# Fitting a Helical Minibinder to an Actinomycete Cyclase

A phenylalanine stands out on one face of this cyclase from Actinomycetes, its aromatic ring set among strands rich in acidic residues. The cyclase is our target, and the binder is a 64-residue helical miniprotein. All structures and binding outcomes here are computed predictions, and none comes from an assay.

Target sequence: MTQVQIECLVKGFPRQEVYETLKDADVYRRNAPDRVKSVETAASLDGKGAVTDWEVYFRNGLLAWSEQDFYDDEACVLSFEQIDGDFDTFEGSWVAADGDEPDEVKLVFRADFDFGVPSLESIVAPVAVRVLTQTMSNIVLQVFPGSSIVQ

Starting binder: MSEEEIKRLMKESQARYKALRRALYEARERGASDEEVERLQMALDLEKIKLKILANMMIEAKNQ

## 1. Leu51→Phe + Asn56→Lys

Compared with the starting design, the Leu51→Phe + Asn56→Lys variant is predicted to bind worse. Binder helix 2 gains an aromatic ring and a positive charge. Neither design docks reliably, so contacts cannot explain the decline, and the starting design stays.

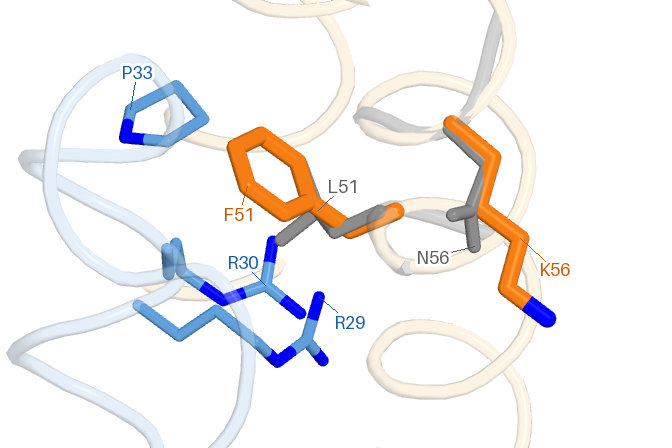
Leu51→Phe + Asn56→Lys near target Arg29, Arg30 and Pro33, with the old binder overlaid on the new pose, old side chains gray, new ones orange and target residues blue. Here and below, any dashes link polar atoms that lie close in one sampled model; the text counts only contacts that most of the models share.

## 2. Ile59→Lys + Lys62→Asp

The modelled affinity of Ile59→Lys + Lys62→Asp appears lower than that of the start. Late in helix 2, a hydrophobic side chain becomes charged and a nearby charge is reversed. There is again no dependable pose to interpret, and both substitutions are dropped.

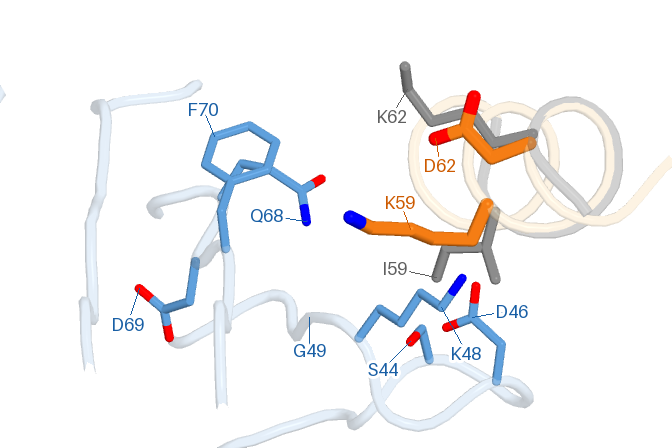
Ile59→Lys + Lys62→Asp near target Asp46, Lys48 and Phe70, with the old binder overlaid on the new pose.

## 3. Tyr17→Gln + Leu51→Ala

Introduced into this binder, Tyr17→Gln + Leu51→Ala is a predicted setback. Each helix gives up nonpolar surface, but with docking still uncertain, no particular contact can be blamed. Neither substitution is kept.

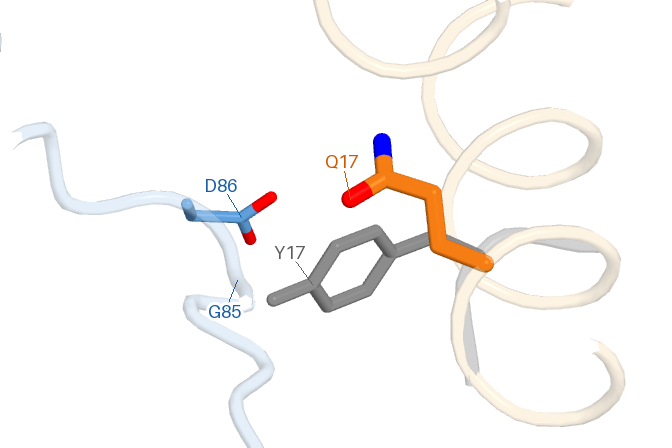
Tyr17→Gln near target Gly85 and Asp86, with the old binder overlaid on the new pose.

## 4. Arg21→Asn + Leu51→Thr

In this binder, Arg21→Asn + Leu51→Thr reduces computed binding. Shorter polar side chains replace a charge on helix 1 and a hydrophobic group on helix 2. The binder's placement remains unresolved, and the start is still the best design so far.

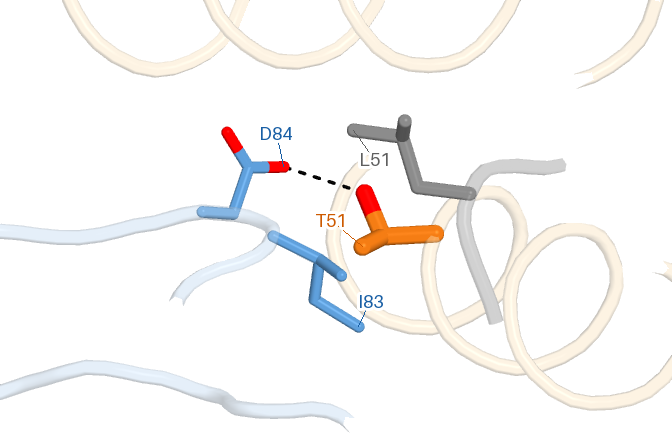
Leu51→Thr beside target Ile83 and Asp84.

## 5. Lys7→Arg + Lys62→Arg

Consider Lys7→Arg + Lys62→Arg. It greatly helps predicted binding. A credible pose now emerges, with binder Arg62 resting against target Phe70, while binder Arg7 makes no consistent contact.

Arginine preserves lysine's charge but ends in a flat guanidinium group that suits an aromatic face. This may explain the gain, although the substitutions are not tested separately. Both are carried forward.

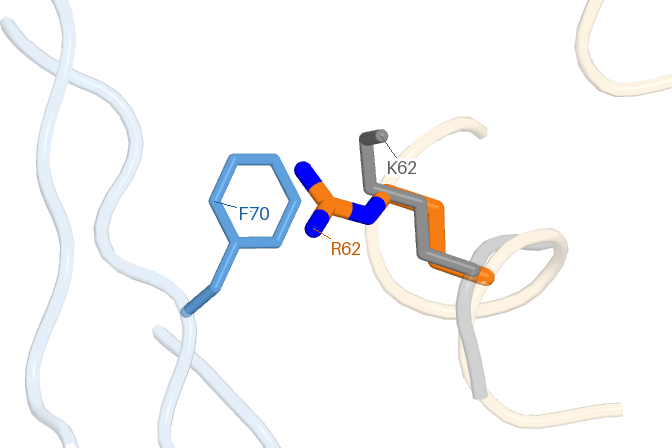
Lys62→Arg beside target Phe70.

## 6. Lys48→Glu + Lys52→Arg

Against the best design so far, Lys48→Glu + Lys52→Arg is judged far worse in predicted binding. Beforehand, binder Lys48 grazes target Asp84, and binder Lys52 lies against target Val51 while forming a salt bridge with Asp53. Afterward, no reliable pose remains.

Repulsion between the new glutamate and target Asp84 is plausible, and the bulkier arginine may also fit poorly. Both lysines stay.

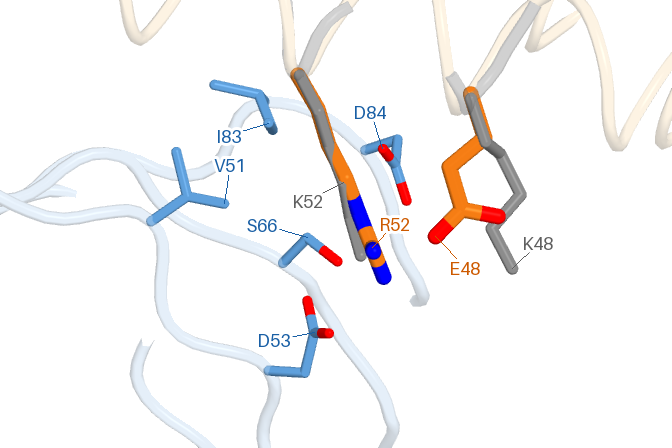
Lys48→Glu + Lys52→Arg overlaid on the earlier pose, near target Val51, Asp53 and Asp84.

## 7. Leu51→Ala + Asn63→Glu

The Leu51→Ala + Asn63→Glu variant has lower expected affinity than the best design so far. Binder Leu51 packs against target Ile83, whereas alanine only brushes Ile83 and Asp84. Binder Asn63 meets target Lys48, but glutamate loses that contact despite its complementary charge. Reduced packing probably accounts for the decline, and the variant is set aside.

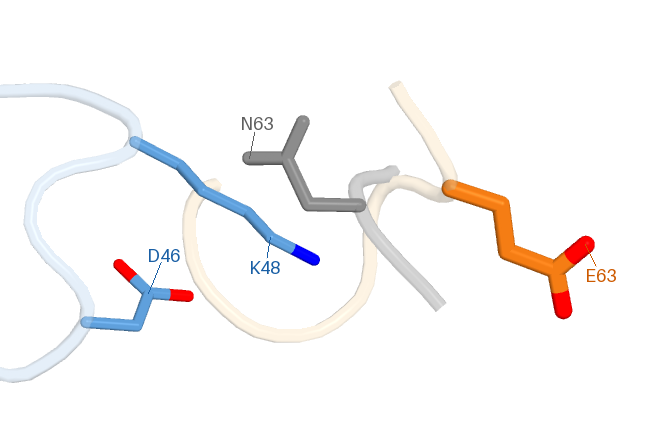
Asn63→Glu near target Asp46 and Lys48.

## 8. Met10→Gln + Tyr17→Arg + Gln41→Glu + Glu60→Ile

Introduced together, Met10→Gln + Tyr17→Arg + Gln41→Glu + Glu60→Ile improves modelled binding. Binder position 10 trades packing against target Ile83 for a hydrogen bond to Gln68. Binder Arg17 preserves the tyrosine's contact with target Asp84 and adds a salt bridge. Position 41 still has no steady partner, and Ile60 only skims the target loop at Leu45 and Asp46.

Elsewhere, binder Arg7 gains a salt bridge to target Glu81, and binder Lys48 hydrogen-bonds to target Ser66 and settles against Asp84. Binder Arg21 loses its hydrogen bond to the backbone of target Gly85. Better polar pairing with this acidic face likely outweighs that loss, and all four substitutions are kept.

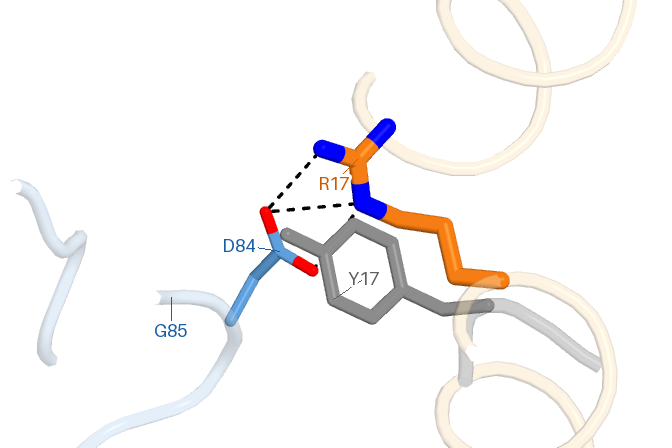
Tyr17→Arg beside target Asp84 and Gly85.

## 9. Arg21→Glu + Arg62→Thr

In this binder, Arg21→Glu + Arg62→Thr sharply reduces predicted binding. Reversing the charge at binder position 21 removes a salt bridge to target Asp84, and binder Lys48 loses its bonds to target Ser66 and Asp84. Threonine still touches target Phe70, though it has less surface to offer than arginine. Disruption around Asp84 is a likely contributor, and both arginines are retained.

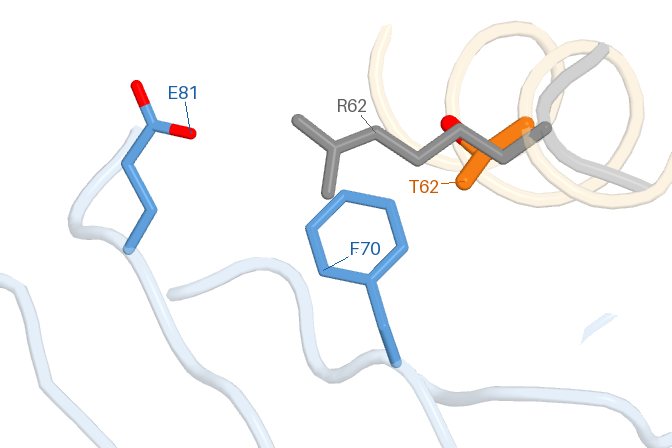
Arg62→Thr near target Phe70 and Glu81.

## 10. Arg17→Gln + Ile60→Val

Now take Arg17→Gln + Ile60→Val. It hurts computed binding. Neutral glutamine cannot reproduce the arginine's salt bridge and scarcely reaches target Asp84, while binder Lys48 again lets go of target Ser66 and Asp84. Valine merely trims a marginal loop contact, so the missing charge seems the likelier cause. Neither substitution is adopted.

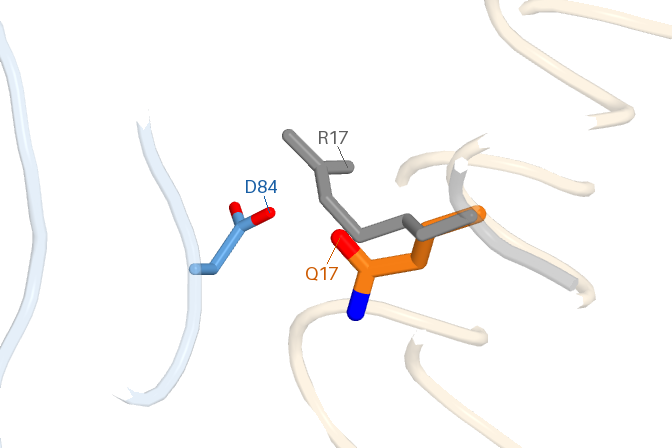
Arg17→Gln beside target Asp84.

## 11. Lys48→Tyr + Lys52→Tyr + Ala55→Leu + Asn63→Glu

Set against the best design so far, Lys48→Tyr + Lys52→Tyr + Ala55→Leu + Asn63→Glu is predicted to bind far worse. Tyrosines cannot replace the lysines' salt bridges to target Asp84 and Asp53. Leucine may crowd target Gln68 and Ile83, where alanine fits, and the asparagine that meets target Lys48 is gone. The variant has no trustworthy pose and is discarded.

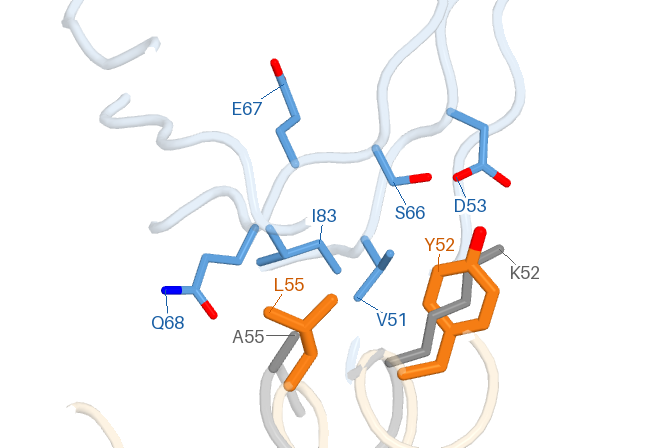
Lys52→Tyr + Ala55→Leu overlaid on the earlier pose, near target Val51, Asp53, Gln68 and Ile83.

## 12. Ala55→Lys + Ile60→Pro

With Ala55→Lys + Ile60→Pro, modelled affinity appears much lower, and docking becomes uncertain. A long, charged lysine may not fit where binder Ala55 nestles against target Gln68 and Ile83. Binder Ile60 has little contact to lose, but proline lacks a backbone amide hydrogen and could distort helix 2. Either effect might suffice, and the pair is rejected.

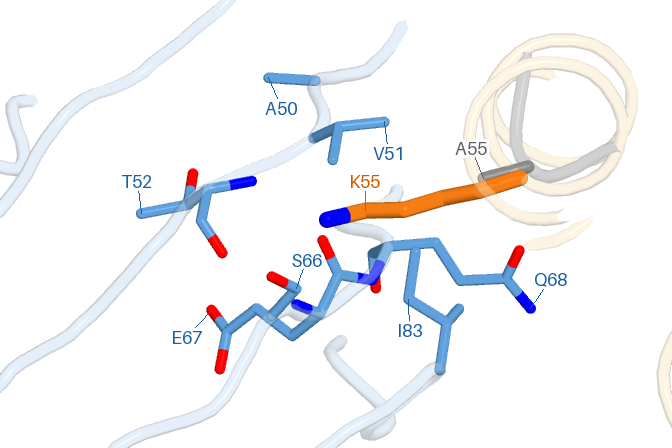
Ala55→Lys overlaid on the earlier pose, near target Val51, Gln68 and Ile83.

## 13. Gln10→Glu + Arg21→Ala + Leu51→His + Ile60→Leu

Introduced into this binder, Gln10→Glu + Arg21→Ala + Leu51→His + Ile60→Leu is a large predicted setback. The amide bonded to target Gln68 becomes an acid, and alanine cannot sustain the salt bridge to target Asp84. Histidine replaces a leucine lying against that same aspartate, while position 60 changes conservatively.

No dependable pose survives, perhaps because a more negative binder suits this acidic surface poorly. The best design so far is unchanged.

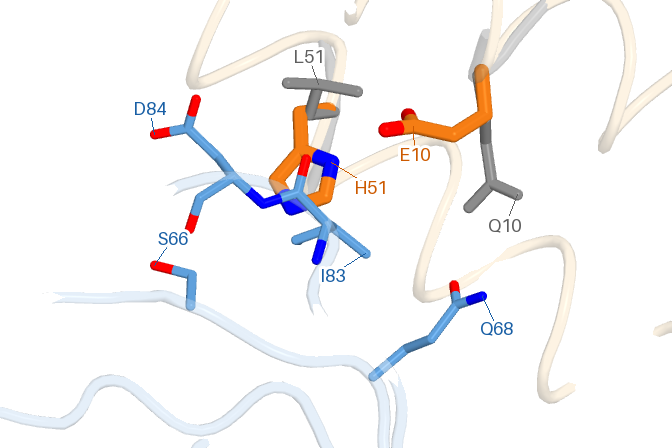
Gln10→Glu + Leu51→His overlaid on the earlier pose, near target Gln68, Ile83 and Asp84.

## 14. Leu44→Ala + Leu46→Ala

In this binder, Leu44→Ala + Leu46→Ala boosts computed binding. Neither position steadily touches the target before or after. Binder Lys48 even loses its hydrogen bond to target Ser66, and binder Leu51 its packing against target Asp84, so the contacts do not explain the gain. Alanine's strong helix preference could help indirectly. Both substitutions are carried forward.

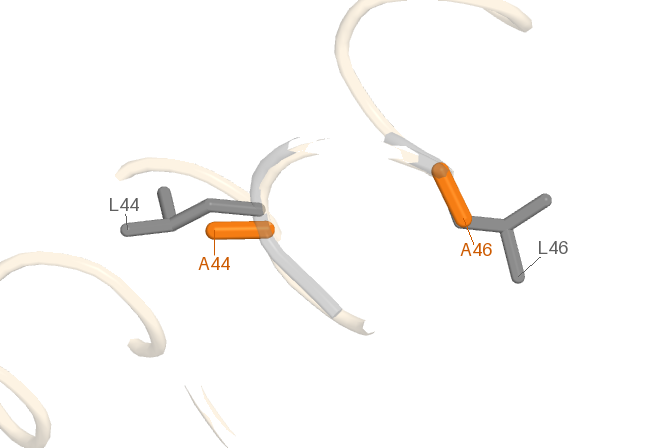
Leu44→Ala + Leu46→Ala, with no target residue close enough to draw.

## 15. Gln14→Thr + Arg17→His + Ile59→Asp + Arg62→Ile

Consider Gln14→Thr + Arg17→His + Ile59→Asp + Arg62→Ile. It severely hurts predicted binding. Beforehand, binder Gln14 hydrogen-bonds to the backbone of target Ile83, and binder Arg17 pairs with target Asp84. Binder Ile59 fits against target Ser44, Lys48, Gly49, Ala50 and Phe70, sharing that ring with binder Arg62.

The shorter replacements may fail to reach their partners, and burying aspartate in place of isoleucine is probably costly. The variant lacks a reliable pose and is dropped.

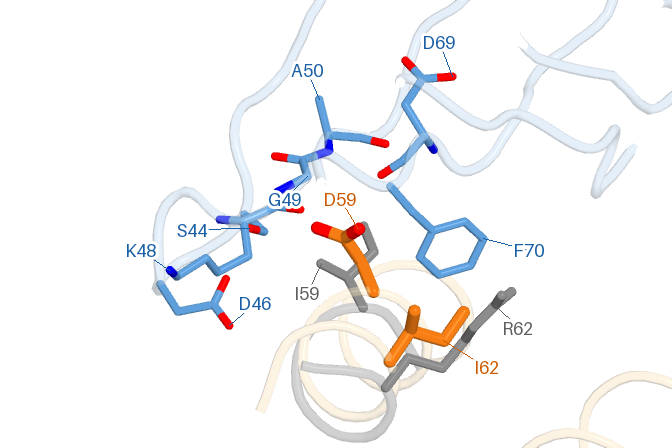
Ile59→Asp + Arg62→Ile overlaid on the earlier pose, near target Ser44, Lys48, Ala50 and Phe70.

## 16. Arg17→Phe + Lys18→Phe + Met58→Lys + Ile60→Met

Compared with the best design so far, Arg17→Phe + Lys18→Phe + Met58→Lys + Ile60→Met is judged far worse in modelled binding. The phenylalanines cannot maintain salt bridges to target Asp84 and Asp88. Lysine brings charge to where binder Met58 lies against target Gln68 and Phe70, while binder position 60 has only a glancing contact with target Asp46 at stake.

Docking becomes unreliable, plausibly because charged and nonpolar groups are both misplaced. None of these substitutions is kept.

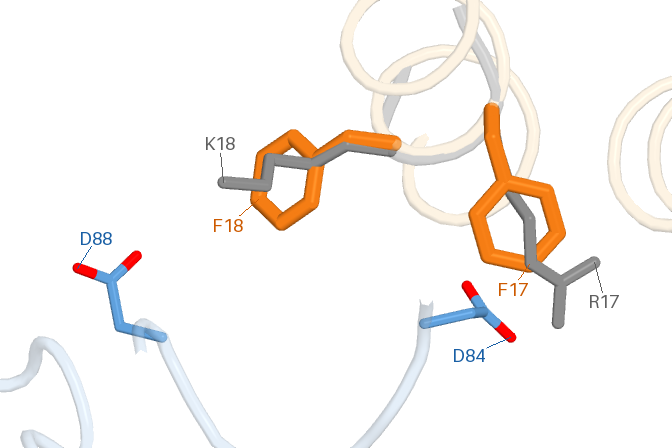
Arg17→Phe + Lys18→Phe overlaid on the earlier pose, near target Asp84 and Asp88.

## What this target wants from a binder

The best design overall is variant 14, predicted to bind far better than the start and with a confidently modelled interface. It carries Lys7→Arg + Met10→Gln + Tyr17→Arg + Gln41→Glu + Leu44→Ala + Leu46→Ala + Glu60→Ile + Lys62→Arg.

Final binder: MSEEEIRRLQKESQARRKALRRALYEARERGASDEEVERLEMAADAEKIKLKILANMMIIARNQ

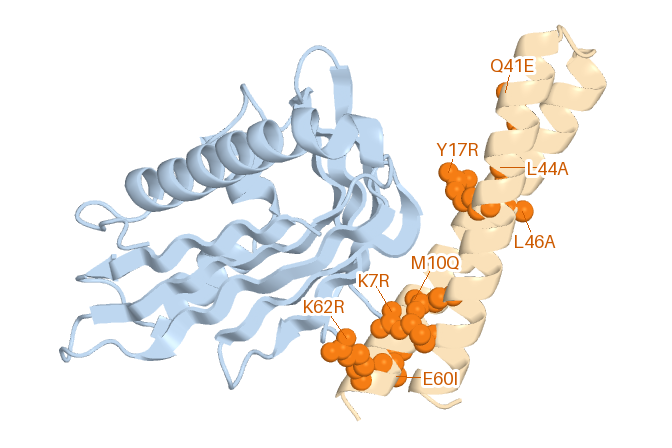
The whole final complex, with the target pale blue, the binder pale orange and side chains that differ from the start as orange spheres.

The predictions favor long, positive side chains facing the target's acids: binder Arg17 and Lys48 at Asp84, Arg7 at Glu81, Lys18 at Asp88, and Lys52 at Asp53. Neutral amides complement them, with binder Gln10 bonding to target Gln68, Gln14 bonding to the target's Ile83 backbone, and Asn63 resting against target Lys48.

Around target Phe70, they favor packing by the binder's hydrophobic Met58 and Ile59, together with Arg62. Small alanine appears to suit binder position 55, and leucine position 51. Away from the interface, the alanine pair at 44 and 46 is preferred to leucines.

The predictions disfavor removing or reversing positive charge near target Asp84, placing charge at binder positions 58 and 59, enlarging position 55, and putting proline in helix 2. Because every variant combines substitutions, each of these preferences for an individual position remains an inference.